The binder covers a proline-rich patch on a DNA-binding protein from Streptosporangiales, where loops and helix ends present nonpolar side chains beside an acidic stretch. The target sequence shown may be a single domain of that protein.

Target: MPARRLVTALVRPPLRLDAGRVHGPGLPPPVVAAVDRLRAELAEAPFRAPTADRLGELGLTPPVLAVAERAGTILRLPGDIVLLPGADRAALRVLHDLPQPFTVGRAREALDAPRRVTIALLEHLHRQGRTERLPEGHRVPEDEQPGD

Starting design, a 75-residue minibinder with two helices: SRRERRERRRRNIRRAMRMIRRLVRSYREEAREIREAYRRGGLSDEEFREELRELYEFYAVWIALYLREALRELQ

Backbone model:
């Protein structure tokens, strides 16, 4: 028979420190399917975040996105931008290979991303301490190279 | 425009209702699986009741999220 108590403990450790948040580390299958569709689209163009209308079409409304973010299935950036987890590391690798310093325009071209997504990625990386702002652009510090 | 706003509202309601229908279907499938496991003797009476309660509460939260989206568009 199922070791229900053991399974419950294994499924829930990331989500409960509290007194028995009993369910819900995961997303229901229809929402998982929506995230999987988003994942498939972003696999082709990792930095071309979907529009708000496309997210709405998929059923990924802002409250749902907040839950998906907490579940670790998406990366949310400033300006209601949604990418996959790890897109920030992938962007850093691309930006690292540019001549330093680089402009937003050069970053946009290298990432093949809309301007608003490029700016959001740079803001995010800057807050993480992974890039520096300069009067004339941005740079990836030599000692802040991403591992992966 | 007023026409564009009405069309957006109807679209958003339709999208929310579609997700609610999918959630209900998914809930019914998972509930069937739990009942089947119980029938096979794979769950005690207490485990059965707890699994069904947890399932219901999980789906109720998700259905409420989408229902609230639809209701907001009606206001």
């Amino acid at each position: 028979m199922p070791a229900r108590r053991l399974v419950t403990a294994l499924v829930r450790p990331p989500l409960r420190l509290d007194a028995g948040r009993v369910h819900g580390p995961g997303l229901p299958p229809p929402v998982v399917a929506a995230v999987d569709r988003l994942r498939a689209e972003l696999a082709e163009a990792p930095f071309r975040a979907p529009t708000a209308d496309r997210l709405g079409e998929l059923g990924l409304t802002p409250p749902v996105l907040a839950v998906a973010e907490r579940a670790g299935t998406i990366l949310r950036l400033p300006g209601d931008i949604v990418l996959l987890p790890g897109a920030d590391r992938a962007a850093l690798r691309v930006l690292h290979d540019l001549p330093q310093p680089f402009t937003v325009g050069r970053a946009r071209e290298a990432l093949d991303a809309p301007r608003r997504v490029t700016i959001a990625l740079l803001e995010h990386l800057h807050r993480q301490g992974r890039t520096e702002r300069l009067p004339e652009g941005h740079r990836v510090p030599e000692d802040e190279q991403p591992g992966d | 425009s007023r026409r564009e706003r009405r069309e957006r509202r109807r679209r958003n309601i339709r999208r929310a209702m579609r997700m609610i229908r999918r959630l209900v279907r998914s809930y019914r499938e998972e509930a069937r699986e739990i009942r089947e496991a119980y029938r096979r003797g794979g769950l005690s009476d207490e485990e059965f009741r707890e699994e069904l309660r947890e399932l219901y509460e999980f789906y109720a939260v998700w259905i409420a999220l989408y229902l609230r989206e639809a209701l907001r568009e009606l206001q």

Structures and effects on binding alike are computed here, reflecting a model's assessment of each interface and no measurement.

At the start, R11 and R15 in the binder's first helix form salt bridges with target D53, while binder M19, R22, L23 and S26 surround target P30. From the second helix, F58, Y59 and W62 gather around target P28, and Y66 hydrogen-bonds to the backbone of target G59. Each variant is made from the current lead, the best design so far, and is compared with it. Edits always refer to the binder.

What happens when the first helix takes R15N and E33Q? The predicted effect is positive, and this variant becomes the current lead. R15 reaches target D53, G56 and E57, whereas the shorter N15 gives up the salt bridge and hydrogen-bonds to the backbone of target G56. Glycine leaves its backbone accessible, which may suit a small amide. The pose shifts, bringing binder M19 against target V31. Position 33 has no steady contact before or after, but neither edit can be credited alone.

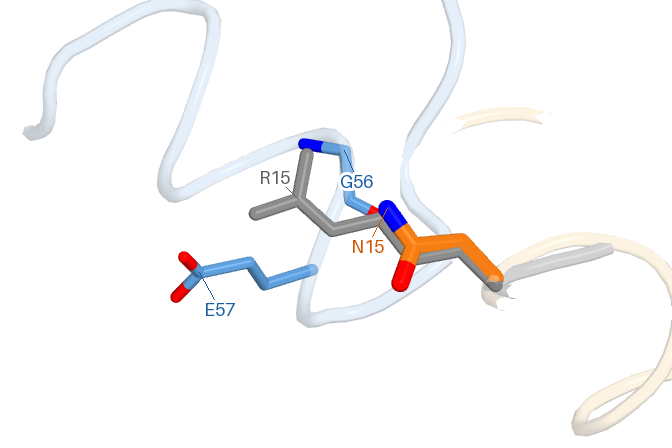
R15N beside target G56 and E57, with the old binder laid onto the new pose, the old side chain gray, the new one orange and target residues blue. Only one of the repeated predictions is pictured each time, with dashes for its possible hydrogen bonds; some don't hold up in repeat predictions, and the text doesn't count them.

How does the design respond to R11N in the first helix and V61T in the second? The pair is computed to be strongly unfavorable, and the binder can no longer be placed reliably. Asparagine lacks the charge that pairs R11 with target D53, and threonine puts a hydroxyl where V61 meets target L10. Either could be responsible.

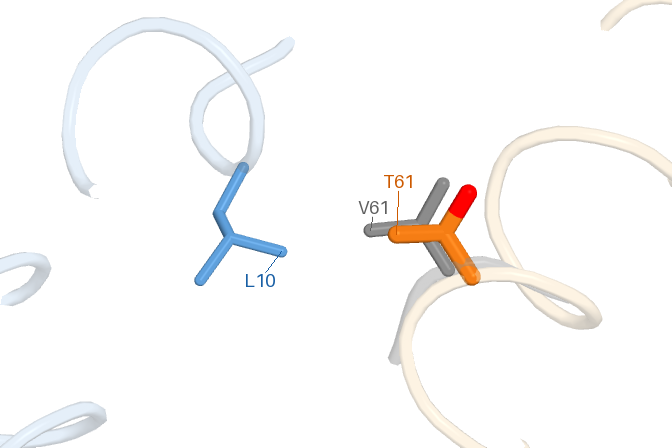
V61T near target L10, with the variant laid onto the earlier pose.

What about S26Y with E69L, one on each helix? The predicted effect is negative. Y26 keeps serine's contact with target P30 and adds target P29, while L69 trades glutamate's glancing contact with target P63 for one with target T61. However, the pose shifts: binder M19 leaves target G59, binder F58 leaves target R12, and binder W62 loses a hydrogen bond to the backbone of target L10. These losses may outweigh the local gains.

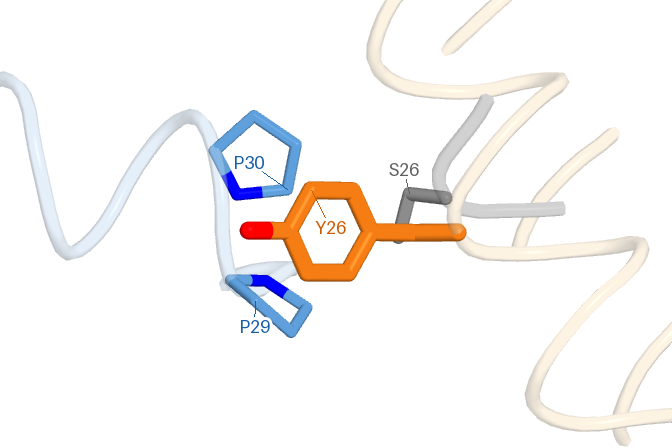
S26Y with target P29 and P30.

How do S26D and the second-helix edit E57L fare? They are computed to be very unfavorable, leaving no dependable pose. S26 lies against target P30, a ring that offers nothing to offset aspartate's charge. Binder E57 only grazes target R12, though its replacement may also matter.

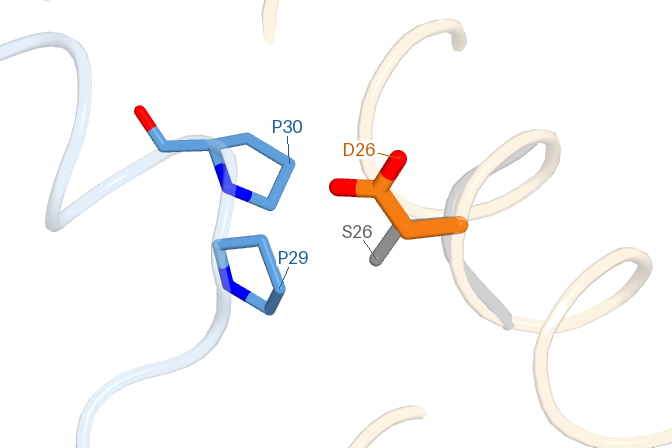
S26D overlaid on the earlier pose, beside target P29 and P30.

What follows from F58W and Y66L in the second helix? The predicted effect is strongly negative. W58 retains phenylalanine's contacts with target R12, L27 and P28, adds target L10, V11 and G26, and hydrogen-bonds to that glycine's backbone. L66 meets target T61 and P63, losing tyrosine's contact with target V64 and its hydrogen bond to target G59. As the pose shifts, binder N15 and R18 lose their bonds to the target backbone too, and the new contacts apparently cannot compensate.

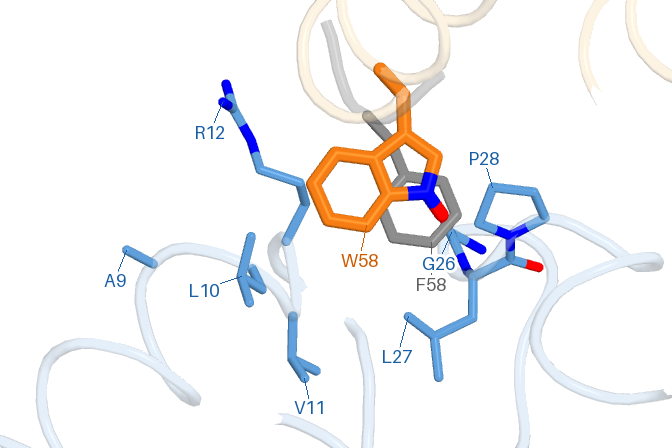
F58W among target L10, V11, R12, G26, L27 and P28.

What if N15R restores the arginine while L65V alters the second helix? This variant is computed to be highly unfavorable. The salt bridge to target D53 returns in place of the hydrogen bond to target G56. L65 rests against target L10 and P63, but the shorter valine only skims target T61 and P63. Binder M19 also loses target V31 and G59, so a regained salt bridge need not mean a better interface.

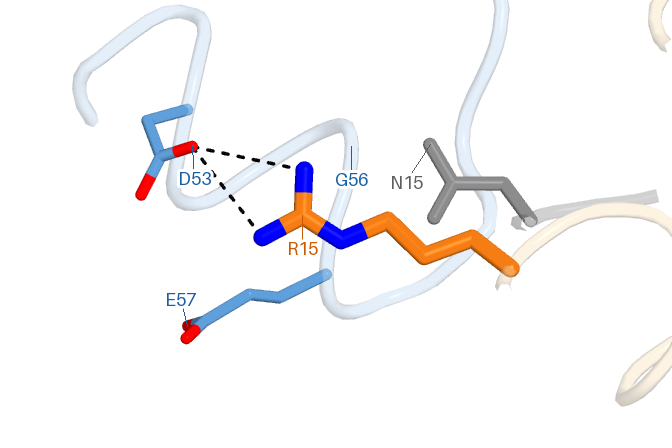
N15R with target D53, G56 and E57.

How do R22F, I34V and F58S act together? Their predicted effect is strongly negative, and no reliable pose emerges. In the current lead, R22 touches target P30, I34 brushes target L15, and F58 covers target R12, L27 and P28. Serine cannot fill the space of that ring, which is a plausible cause, although the edits are not separated.

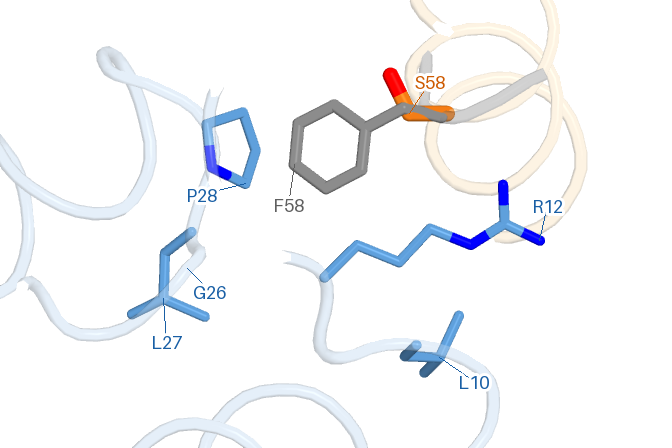
F58S overlaid on the earlier pose, near target R12, L27 and P28.

What comes of the nonpolar exchanges L23V, F58L and V61I? They are computed to be very unfavorable, and the binder adopts a different pose. Position 23 moves from target P28 and P30 to the edge of P25, position 58 from target R12, L27 and P28 to A66 and R70, and position 61 from target L10 to P63. This suggests that the patch needs particular shapes as well as hydrophobicity.

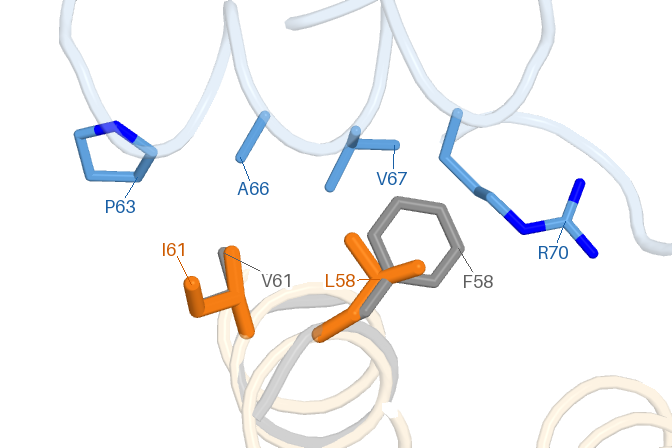
F58L and V61I with target P63, A66 and R70, the old binder laid onto the new pose.

How does the first helix take R18Q and L23A? The predicted effect is large and negative, with the binder's placement uncertain. R18 hydrogen-bonds to the backbone of target E57, and L23 spans target P28 and P30. Both replacements are shorter and may fail to reach those partners.

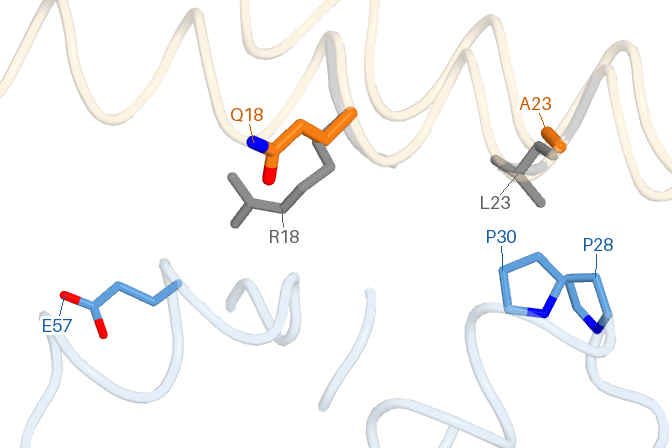
L23A and R18Q overlaid on the earlier pose, with target P28, P30 and E57.

What do Q33E and V61E do? The pair is computed to be unfavorable. E33 gains a faint contact with target R4, where glutamine has no steady partner. E61 loses valine's contact with target L10, perhaps because a carboxylate is a poor neighbor for leucine. Binder W62 also loses its hydrogen bond to that leucine's backbone.

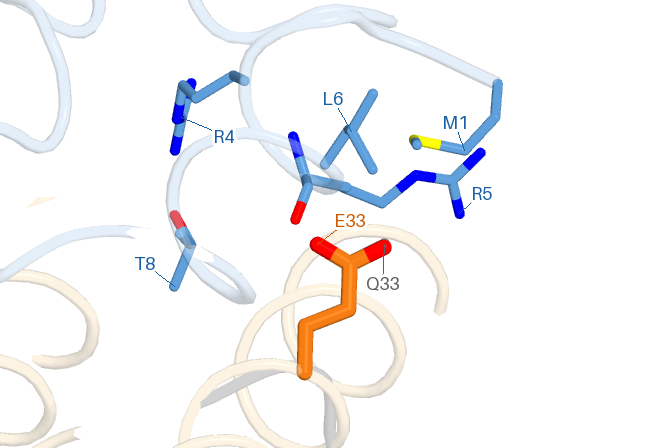
Q33E near target R4, R5 and L6, the old binder laid onto the new pose.

What if R18F and L23Y bring aromatic rings to the first helix? The predicted effect is strongly negative, and the pose becomes unreliable. Phenylalanine's side chain cannot reproduce arginine's hydrogen bond to target E57, and tyrosine may be too bulky for leucine's place against target P28 and P30.

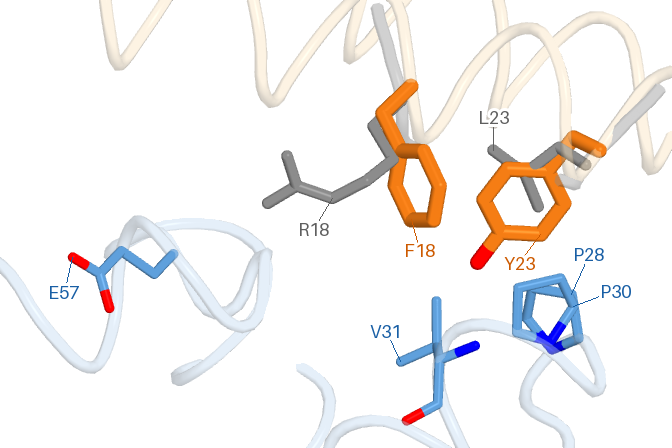
L23Y and R18F overlaid on the earlier pose, with target P28, P30, V31 and E57.

Where does S26V, paired with E51D in the second helix, take the design? The result is computed to be highly unfavorable, with no trustworthy placement. Branched valine might crowd target P30 where serine fits, while E51 has only a marginal contact with target L15. These contacts do not readily explain so large an effect.

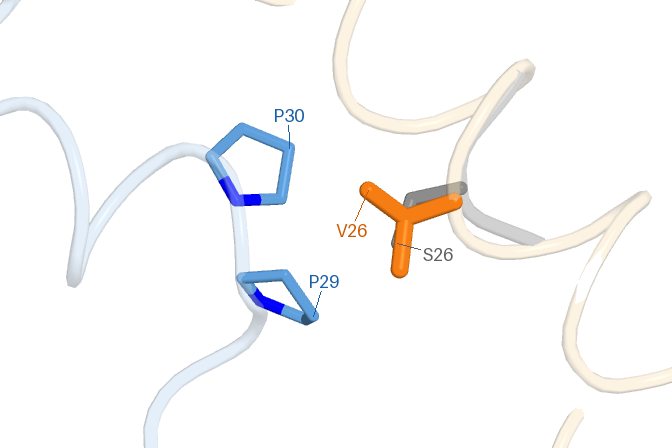
S26V overlaid on the earlier pose, beside target P29 and P30.

What results from E30Q in the first helix, G42E in the loop and L65M in the second helix? The predicted effect is positive, and all three pass into the current lead. Position 30, previously without a steady partner, now brushes target V11 and P29, while position 42 still has none. M65 exchanges leucine's contacts with target L10 and P63 for a light touch on target V67, and binder V61 moves from target L10 to L17. Flexible methionine may accommodate the shifted pose, but the contacts give no clear reason for the gain.

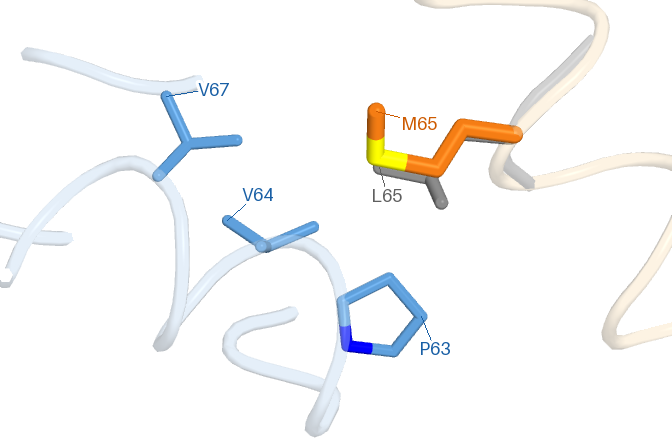
L65M with target P63, V64 and V67, the old binder laid onto the new pose.

How about M19Q and L55A, one in each helix? They are computed to be strongly unfavorable, and the binder has no convincing pose. M19 lies against target P30, V31 and G59, a largely nonpolar spot that probably suits an amide poorly. L55 has no steady target contact, but shortening it could disturb the binder's own fold.

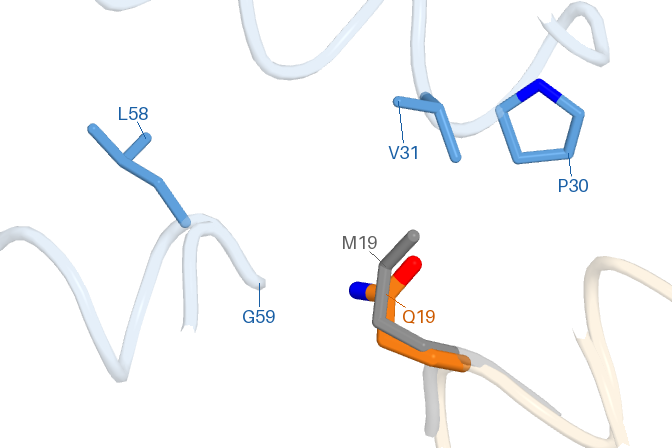
M19Q overlaid on the earlier pose, among target P30, V31, L58 and G59.

What is the effect of E29Y, Q33M and E54K? It is predicted to be very negative, leaving the pose unresolved. Neither E29 nor Q33 steadily touches the target, and E54, in the second helix, rests on target L15. Those contacts explain little, though the added net positive charge might be unwelcome near an arginine-rich target.

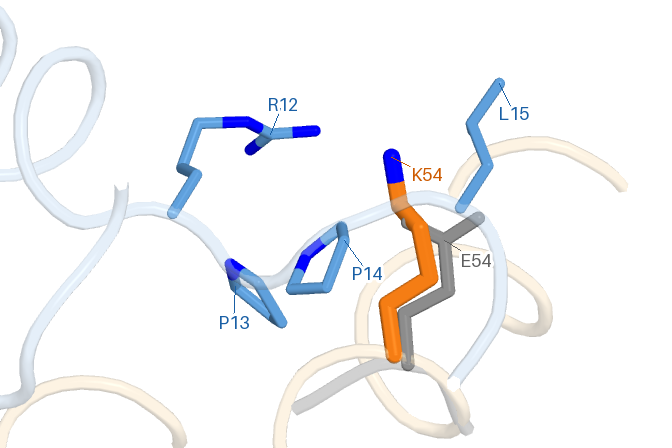
E54K overlaid on the earlier pose, near target R12, P13, P14 and L15.

How does a variant with Q33E, E54R and Y59M compare? It is computed to be far less favorable, and the binder sits elsewhere. Position 33, previously unengaged, hydrogen-bonds to target T103 and G105. Position 54 leaves target L15 for the fringe of E123, and position 59 leaves target P28 for P135. Losing the tyrosine ring against target P28 may help dislodge the binder.

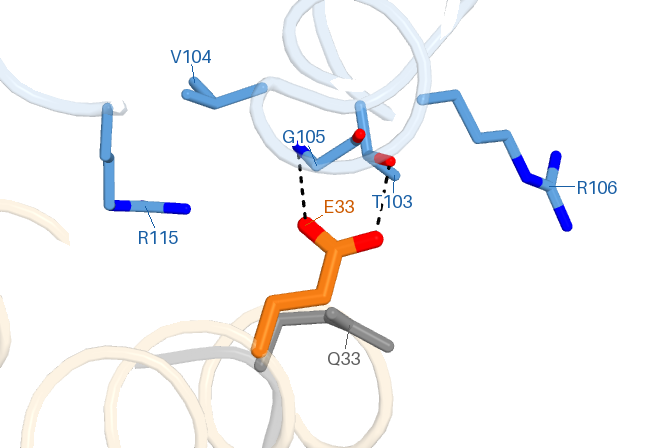
Q33E near target T103, G105 and R106, the old binder laid onto the new pose.

What happens with L23S and E57Q? The predicted effect is strongly negative, without a reliable pose. Binder E57 merely grazes target L17, so the likelier cause is the loss of leucine's nonpolar bulk against target P28 and P30.

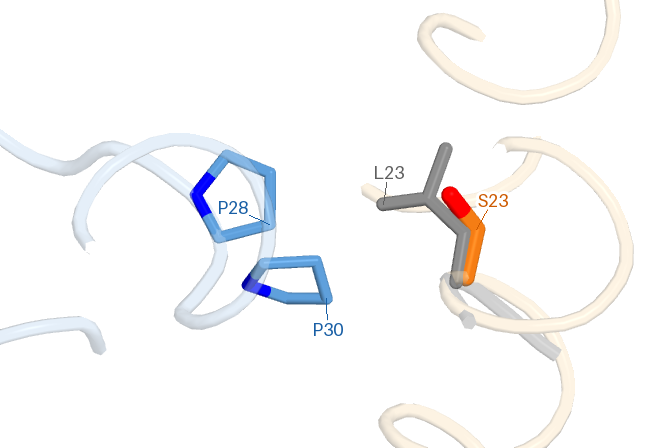
L23S overlaid on the earlier pose, with target P28 and P30.

What if the second helix takes E54R with E69Y? The pair is computed to be favorable and joins the current lead. R54 gives up glutamate's contact with target L15 and finds no steady replacement. Position 69 moves from target T61 and P63 to T61 and P62, where an aromatic face may suit the proline ring. In the shifted pose, binder Y66 gains target T61 and binder V61 loses target L17. E54R thus appears with both outcomes, so the accompanying edits evidently matter.

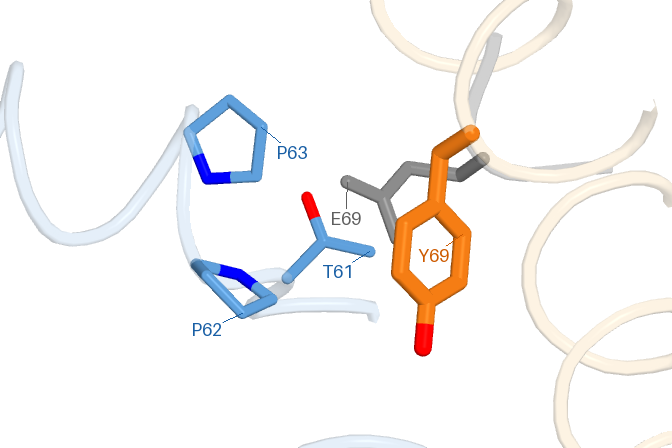
E69Y with target T61, P62 and P63.

That variant is the best overall, carrying R15N, E30Q, E33Q, G42E, E54R, L65M and E69Y. It is computed to be far more favorable than the start, with a confidently modelled interface.

Final design: SRRERRERRRRNIRNAMRMIRRLVRSYREQARQIREAYRRGELSDEEFREELRRLYEFYAVWIAMYLRYALRELQ

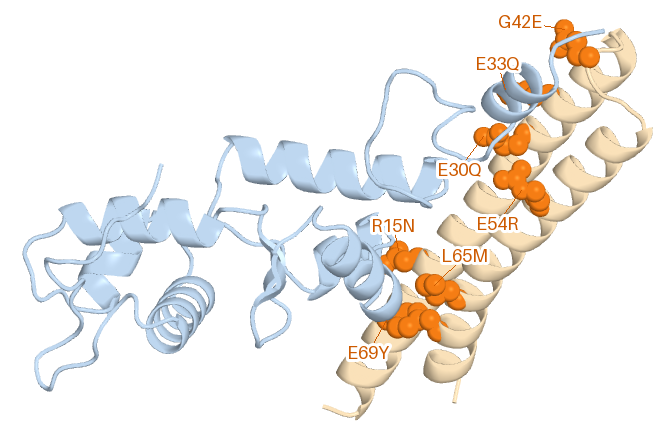
The whole final complex, with the target pale blue, the binder pale orange and side chains that differ from the start as orange spheres.

For this target, the predictions favor a close nonpolar fit around its prolines. Binder M19 and L23, the long R22 and the small S26 enclose target P30. The binder's aromatic F58, Y59 and W62 cover target P28, with W62 also reaching target V31, V64 and V67. Flexible M65 and aromatic Y66 and Y69 on the binder cover the target stretch from T61 to V64.

Around that core, the predictions favor hydrogen bonds from binder N15, R18 and Y66 to the backbone of target G56, E57 and G59, respectively, along with salt bridges from binder R11 to target D53 and binder E47 to target R4. Because the edits come in groups, advice on any single position is an inference. With that caution, the predictions argue against resizing binder L23, adding bulk or charge at 26, placing polar residues at 19 or 61, and replacing the rings at 58, 59 or 66.